# Side-chain swaps in a minibinder against a Bacillus manganese transporter

Target, a Bacillus manganese transporter (possibly a single domain): MGEAIIVKDLFVSYQGNQVVQNVSFDIEKGKLVGIIGPNGAGKSTLMKAVLDLIPNDKGYVQILGEDIRSVRKSVAYVPQRSDIDWDFPITVLDVVLIGTYPSLGMMKRPKKEHRDWAFDCLKKVGMEEFKNRQIGELSGGQQQRVFLARALAQKAEIFFLDEPFVGIDVTSEETIIKILRELRKEGKTIVVVHHDLSKAESYFDKLLLMNKSLIHYGEVRQVLEPTVMSKAYVNQGILFNNAAEVHSS

Starting minibinder, 91 residues: SKKNKKKLTPKEWEEKKKRLMEEIKEYLYSSGLKKELVQDLLKILSIEVQNYNPQDSDPFMHFILVLFKDYGVDESILEKVLKIVEDIENE

Predicted starting complex, target first:
């Protein structure tokens, strides 16, 4: 079957307010998908609910044809950097080595082969020279690359990234998107909560546009059509497509 | 997922997450481990608790098991921490 993720009739509430409202979609295997929408659209909440990291009110989620509890080892999650307290003395290599933990047996500890693989993942993100540095000493872009390396170390089939490009340098952003494209080329499925619309067309195969409910899931050109975007973005989405229609703000 | 029982609310999930980390913290500081090791373990766990589902704690318990063995934590201390996780799930 060609679907990596199936979501049906998903509702998520926080303090009595429905943040995600009757969302249904299917994401194909081997796609690099961006979830877009205005602030408060429920994007990160949708991702966390799909990952079974927050409760939902109702709805059905299937990952790789199964309940996520059966396939957790195949699913990697890179949270927002702002959700992490970076002030601790763990080394960069140790952070990446933790990515191997899901594949280890209950009575096993990481061996040399796992440390070697973690180092290889660091090389893929260009951070090998920093392996012994404390992660708190790194720039935001470097920290994000290390967390991507941790996800690579898991050898997952599906990757969920929550706003991975916010607040990082251009070099780190270019490195990360290159790796995501390579993963997609290898047949992996990647889902990204993405804020900056200016690069959405060049980054993703497909877009999922939402504002608490699903507005459109489809090819990037179709979703970025002004008539579709206006259903989610009052006066904002139009500006990036046509400078001549600048609104009096 | 199997649901013949009531789901926890988002508030109840957050309350369980907070109490889990507080109980683990309290136990580890009283366990006899070096203070610096306790601090390292708690920082690592504070990141991983973002992946904690209080209605399906097995992945988090597996993480703790591997982490504590990797860092050389005594088995009796590991067993106590796993018991804390189990007890909070079963409330």
């Amino acid at each position: 079957m060609g679907e990596a993720i199936i979501v049906k009739d998903l509702f998520v509430s926080y303090q009595g307010n429905q943040v995600v409202q009757n969302v249904s979609f299917d994401i194909e295997k081997g796609k690099l998908v961006g979830i877009i929408g205005p602030n408060g659209a429920g994007k990160s909440t949708l991702m966390k609910a799909v990952l079974d990291l927050i409760p939902n009110d109702k709805g059905y989620v299937q990952i790789l044809g199964e309940d996520i509890r059966s396939v957790r080892k195949s699913v990697a999650y890179v949270p927002q950097r702002s959700d992490i307290d970076w002030d601790f003395p763990i080394t960069v290599l140790d952070v990446v080595l933790i990515g191997t933990y899901p594949s280890l047996g209950m009575m096993k500890r990481p061996k040399k082969e796992h440390r070697d693989w973690a180092f290889d993942c660091l090389k893929k993100v260009g951070m090998e020279e920093f392996k012994n540095r404390q992660i708190g000493e790194l720039s935001g872009g470097q920290q994000q690359r290390v967390f991507l390396a941790r996800a690579l170390a898991q050898k997952a089939e599906i990757f969920f990234l929550d706003e991975p490009f916010v607040g990082i340098d251009v070099t780190s952003e270019e490195t990360i998107i290159k790796i995501l494209r390579e993963l997609r080329k290898e047949g992996k499925t990647i889902v990204v909560v993405h804020h900056d619309l200016s690069k959405a067309e060049s980054y993703f195969d497909k877009l999922l546009l939402m504002n608490k409910s699903l507005i459109h899931y489809g090819e990037v050109r179709q979703v970025l059509e002004p008539t579709v975007m206006s259903k989610a973005y009052v006066n904002q989405g139009i500006l990036f497509n046509n400078a001549a229609e600048v609104h009096s703000s | 997922s199997k649901k013949n029982k009531k789901k926890l609310t988002p508030k109840e999930w957050e309350e369980k997450k907070k109490r889990l980390m507080e109980e683990i913290k309290e136990y580890l500081y009283s366990s006899g481990l070096k203070k610096e090791l306790v601090q390292d373990l708690l920082k690592i766990l504070s990141i991983e608790v973002q992946n904690y589902n209080p209605q399906d704690s097995d992945p988090f318990m597996h993480f703790i098991l591997v982490l504590f063995k990797d860092y050389g934590v005594d088995e009796s201390i590991l067993e106590k921490v796993l018991k804390i996780v189990e007890d909070i799930e079963n409330e």

The site spanned three neighboring patches. Binder helix 1 rested on the target loop from D52 to N56. Helix 2 lay along the nonpolar target residues I84, F88, P89 and I90, near the acidic D85 and D94. Helix 3 covered target I98, Y101 and the following loop. All structures and effects on binding were computational estimates, with no experimental test.

## Helices facing the target loops

The binder swap L65R left predicted binding unchanged. In helix 3, leucine had rested against target M106 and M107, whereas arginine found no lasting partner. A new salt bridge from binder E48 to target R150 may have offset the loss. The starting design was kept.

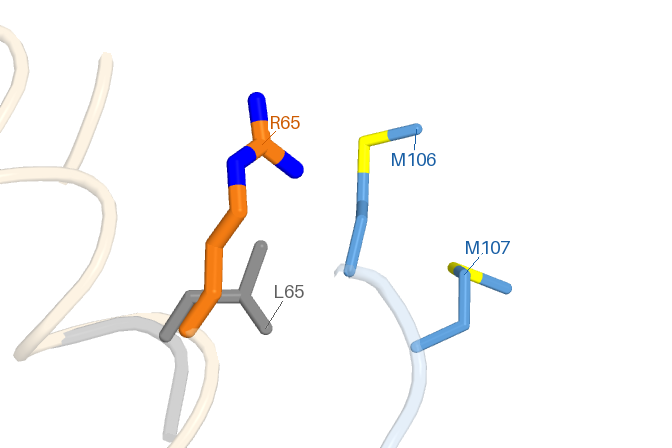
Binder L65R, with the old side chain in gray, the new one in orange, and target M106 and M107 in blue. Dashes in these pictures mark polar contacts in a single prediction; the text follows the consensus of the predictions, so the two can differ.

D40H, in helix 2, was predicted to be neutral. Aspartate had touched target P89; histidine hydrogen-bonded to that residue's backbone and reached target I90. These contacts brought no net advantage, and the swap was not retained.

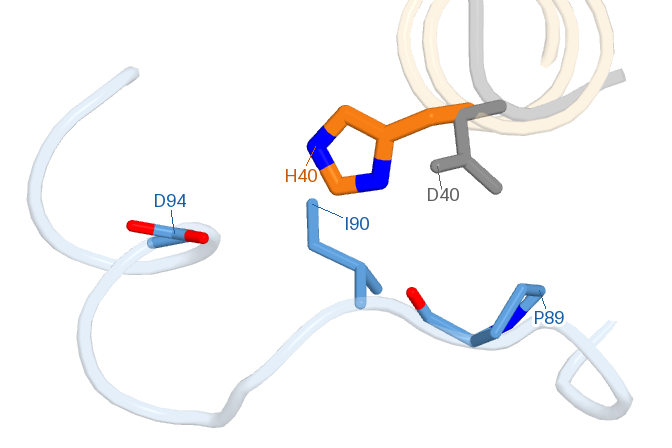
Binder D40H beside target P89, I90 and D94.

D40K was predicted to boost binding greatly, giving the best design so far. Lysine kept the contact with target P89 and added I90. Histidine had also removed the negative charge and reached I90, so neither change alone explained the gain. A long, positive side chain near acidic target D94 was a plausible cause, although this variant showed no salt bridge between them.

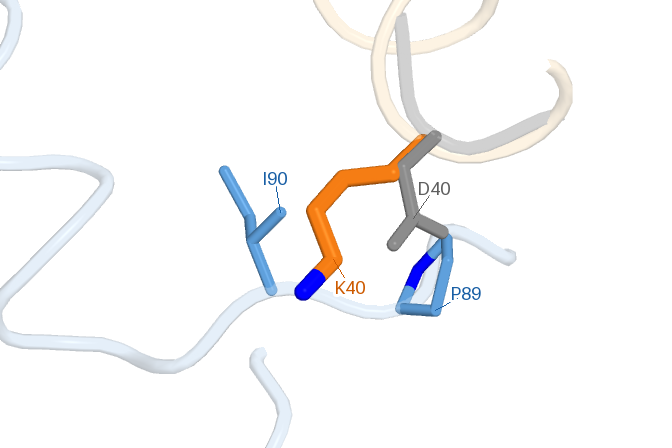
Binder D40K with target P89 and I90.

On the D40K background, W13Y in helix 1 left predicted binding essentially unchanged. Tyrosine covered target L53, I54 and P55 as tryptophan had, suggesting that a smaller aromatic ring sufficed for this nonpolar surface. Binder W13 was kept.

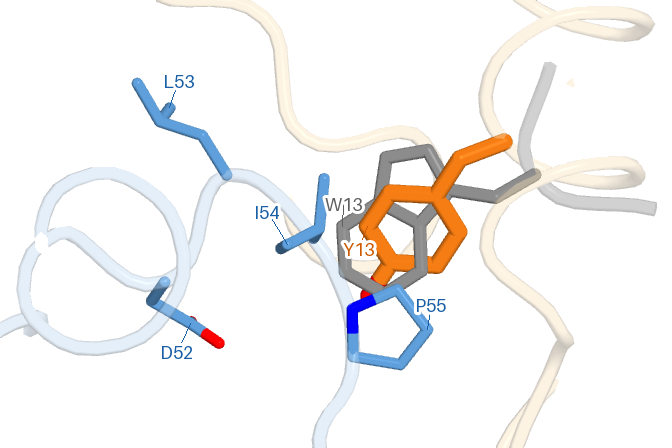
Binder W13Y against target D52, L53, I54 and P55.

## Helix 3 and the loop before it

H62F was predicted to weaken binding sharply and was not kept. Histidine had hydrogen-bonded to the backbone of target Y101 and L104 and touched G105. With phenylalanine, the binder could not be placed reliably on the target, perhaps because this ring lacks the nitrogens needed for those bonds.

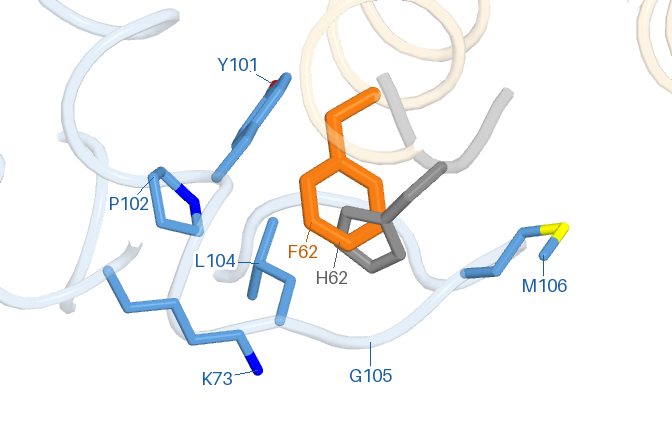
Binder H62F near target Y101, P102, L104, G105 and M106.

V66K reduced predicted binding and was set aside. Lysine still lay against target Y101 and L104, as valine had, but binder H62 lost its hydrogen bonds to their backbone. The long, charged side chain probably fitted this nonpolar contact poorly and disturbed the histidine one helical turn away.

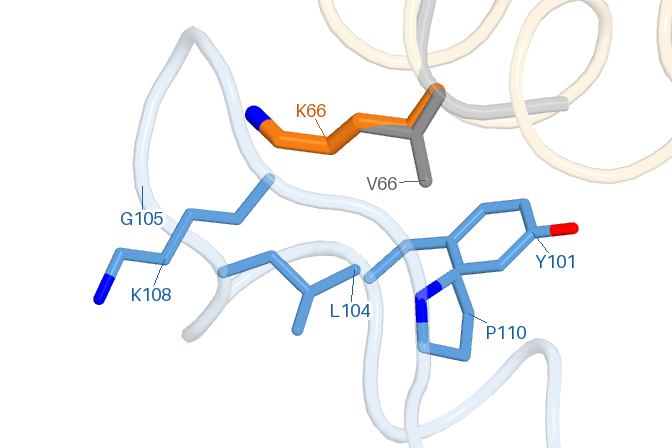
Binder V66K among target Y101, L104, G105, K108 and P110.

The H62V variant was predicted to bind far worse than the best design so far. No dependable arrangement of the complex emerged, and valine could not supply histidine's bonds to the target backbone. Neither an aromatic nor a small branched replacement had served, which suggested that the position needed hydrogen bonding. Histidine stayed.

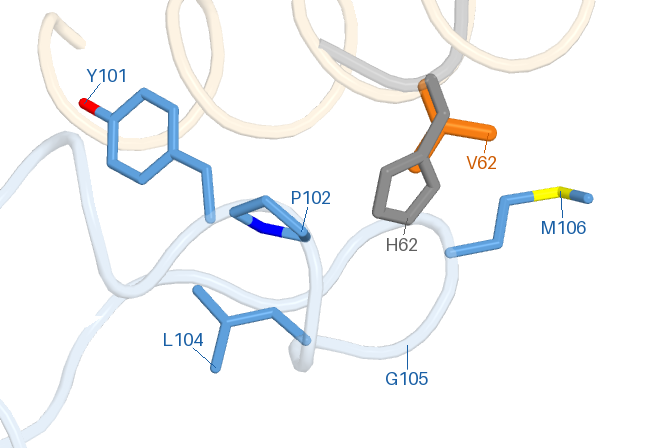
Binder H62V, overlaid on the earlier design's pose, with target Y101, P102, L104, G105 and M106.

N53S, in the loop before helix 3, was predicted to be neutral and was not carried forward. Serine reproduced asparagine's hydrogen bonds to the side chain and backbone of target D52, so either small polar residue seemed adequate. Contacts around helix 1 shifted, with binder P10 moving from target P55 to S13.

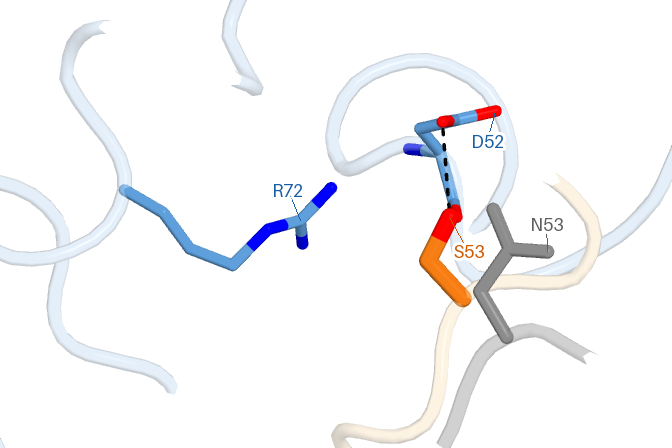
Binder N53S with target D52 and R72.

F63P, in helix 3, was predicted to diminish binding, and phenylalanine was retained. Its ring had spanned target I98 and Y101, while proline reached only Y101. Binder K40 also lost its hold on target P89 and I90. Proline covers less surface and lacks a backbone hydrogen-bond donor, so it may also have distorted the helix.

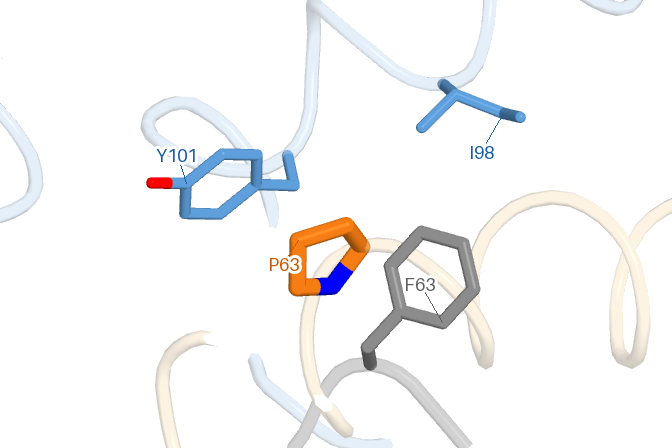
Binder F63P against target I98 and Y101.

F63I greatly reduced predicted binding and was discarded. Isoleucine kept target I98 but lost Y101, and helix 2 gave up contacts with target I84, I90 and I98 while gaining others at D85 and P89. Both swaps at this position suggested that a broad aromatic ring was needed to bridge I98 and Y101, with Y101 possibly the more important partner.

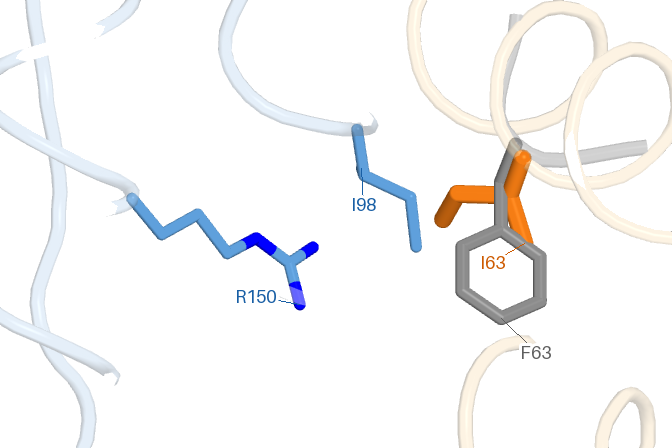
Binder F63I, with the old binder overlaid on the new pose, beside target I98 and R150.

## The target surface from I90 to R115

I44L, in helix 2, was predicted to strengthen binding and joined D40K in the best design so far. Leucine touched target I90 and I98, just as isoleucine had, but its neighbors changed partners. Binder K40 left target P89 and formed a salt bridge with D94, while binder I47 exchanged target I84 for V95 and I98. Moving the side-chain branch farther from the backbone may have let the helix settle more favorably.

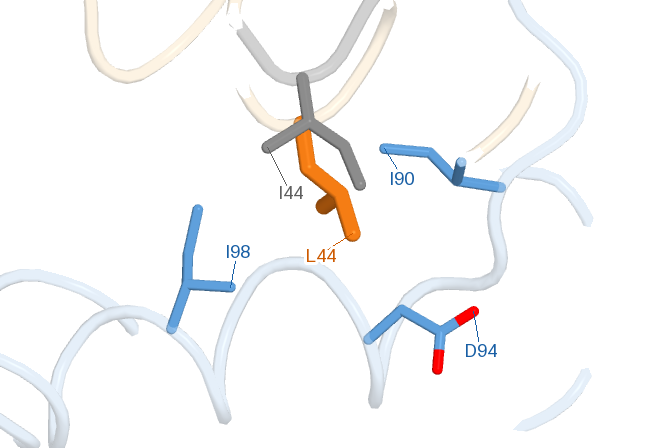
Binder I44L with target I90, D94 and I98.

D70R, in helix 3, was predicted to be strongly deleterious and was not kept. Aspartate had hydrogen-bonded to target Y101, touched P110 and formed a salt bridge with R115. The variant had no reliable placement on the target. Arginine probably turned attraction to R115 into repulsion while adding bulk.

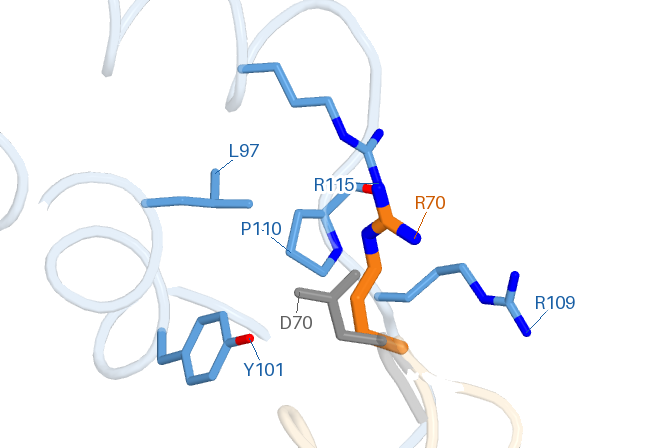
Binder D70R, overlaid on the earlier design's pose, near target Y101, R109, P110 and R115.

With L44S, predicted binding was much reduced, so leucine remained. Serine only grazed target I90 and I98. Binder K40 lost both target I90 and the salt bridge to D94, and binder I47 lost target V95. A small polar residue apparently could not fill the hydrophobic space on which these neighboring contacts depended.

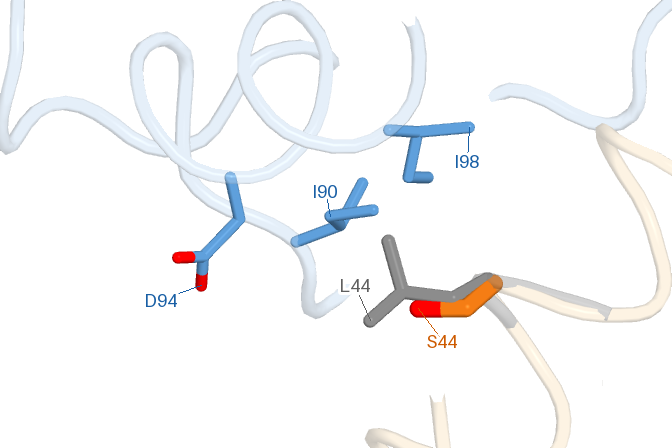
Binder L44S beside target I90, D94 and I98.

## Loops around the site

P10N, in helix 1, left predicted binding unchanged and was not adopted. Asparagine lay against target Y14 and P55 as proline had, suggesting that the ring was dispensable. Elsewhere, binder Y71 gained a hydrogen bond to target D94, while binder I47 lost touch with target I98.

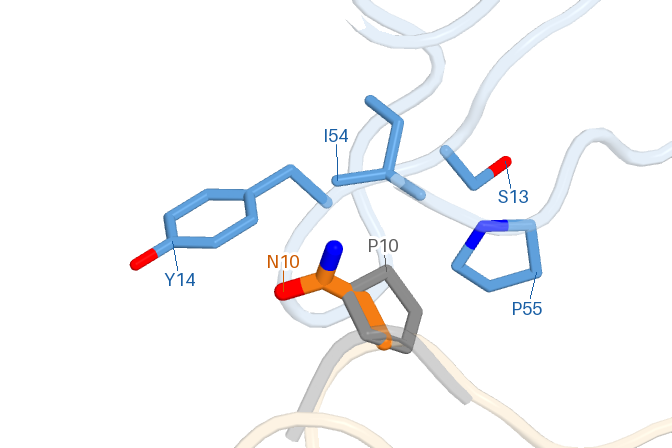
Binder P10N with target S13, Y14, I54 and P55.

K69Y, in helix 3, was predicted to diminish binding severely, and lysine was kept. It had only brushed target K108 and R109, yet with tyrosine the complex could not be modeled with confidence. Those light contacts did not explain so large an effect, although a rigid ring might have crowded the target loop.

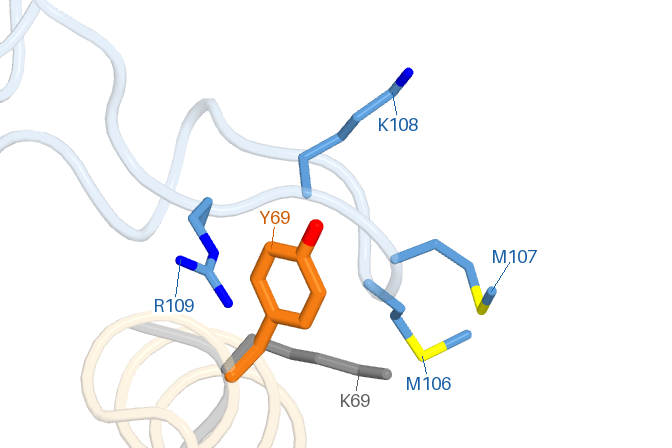
Binder K69Y, overlaid on the earlier design's pose, against target M106, M107, K108 and R109.

K43G, in helix 2, improved predicted binding and was carried forward. Lysine had formed a salt bridge with target D85 and leaned on F88, whereas glycine scarcely reached F88 or I90. Binder I47 lost target I98, but binder Q39, L42 and L44 gained contacts with target P89, F88 and D94, respectively. Removing the side chain may have allowed a closer approach that outweighed the lost salt bridge.

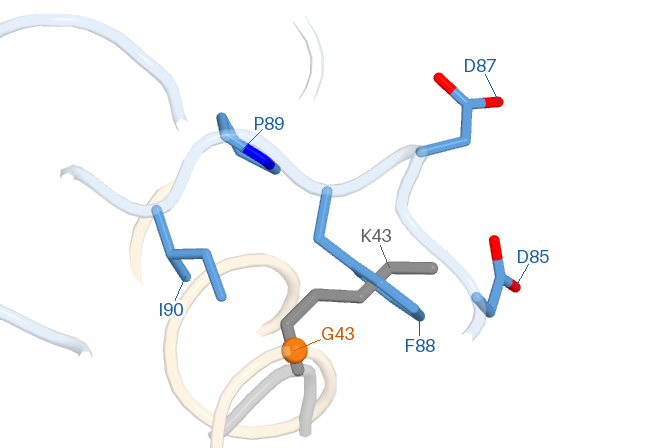
Binder K43G near target D85, D87, F88, P89 and I90.

## The whole interface

The best design overall combined D40K, K43G and I44L. It was predicted to bind far better than the starting design, and its interface was modeled with confidence.

Final sequence: SKKNKKKLTPKEWEEKKKRLMEEIKEYLYSSGLKKELVQKLLGLLSIEVQNYNPQDSDPFMHFILVLFKDYGVDESILEKVLKIVEDIENE

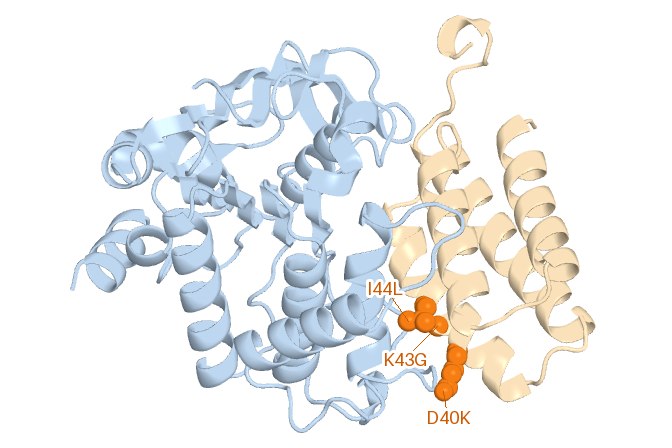
The final complex, with the target in pale blue, the binder in pale orange and the side chains that differ from the start as orange spheres.

On binder helix 2, the predictions favored close hydrophobic packing against the target from F88 to I98: leucine at 44, supported by I47, with lysine at 40 and glycine at 43. On helix 3, they favored a hydrogen-bonding histidine at 62 for the target backbone, phenylalanine at 63 across target I98 and Y101, nonpolar valine at 66, flexible lysine at 69 and aspartate at 70 facing target Y101 and R115. Binder positions 10, 13, 53 and 65 each tolerated the one alternative tried. The choices to avoid, according to the predictions, were a small polar residue at 44, nonpolar residues at 62, loss of the aromatic ring at 63, tyrosine at 69, and long, positively charged side chains at 66 or 70.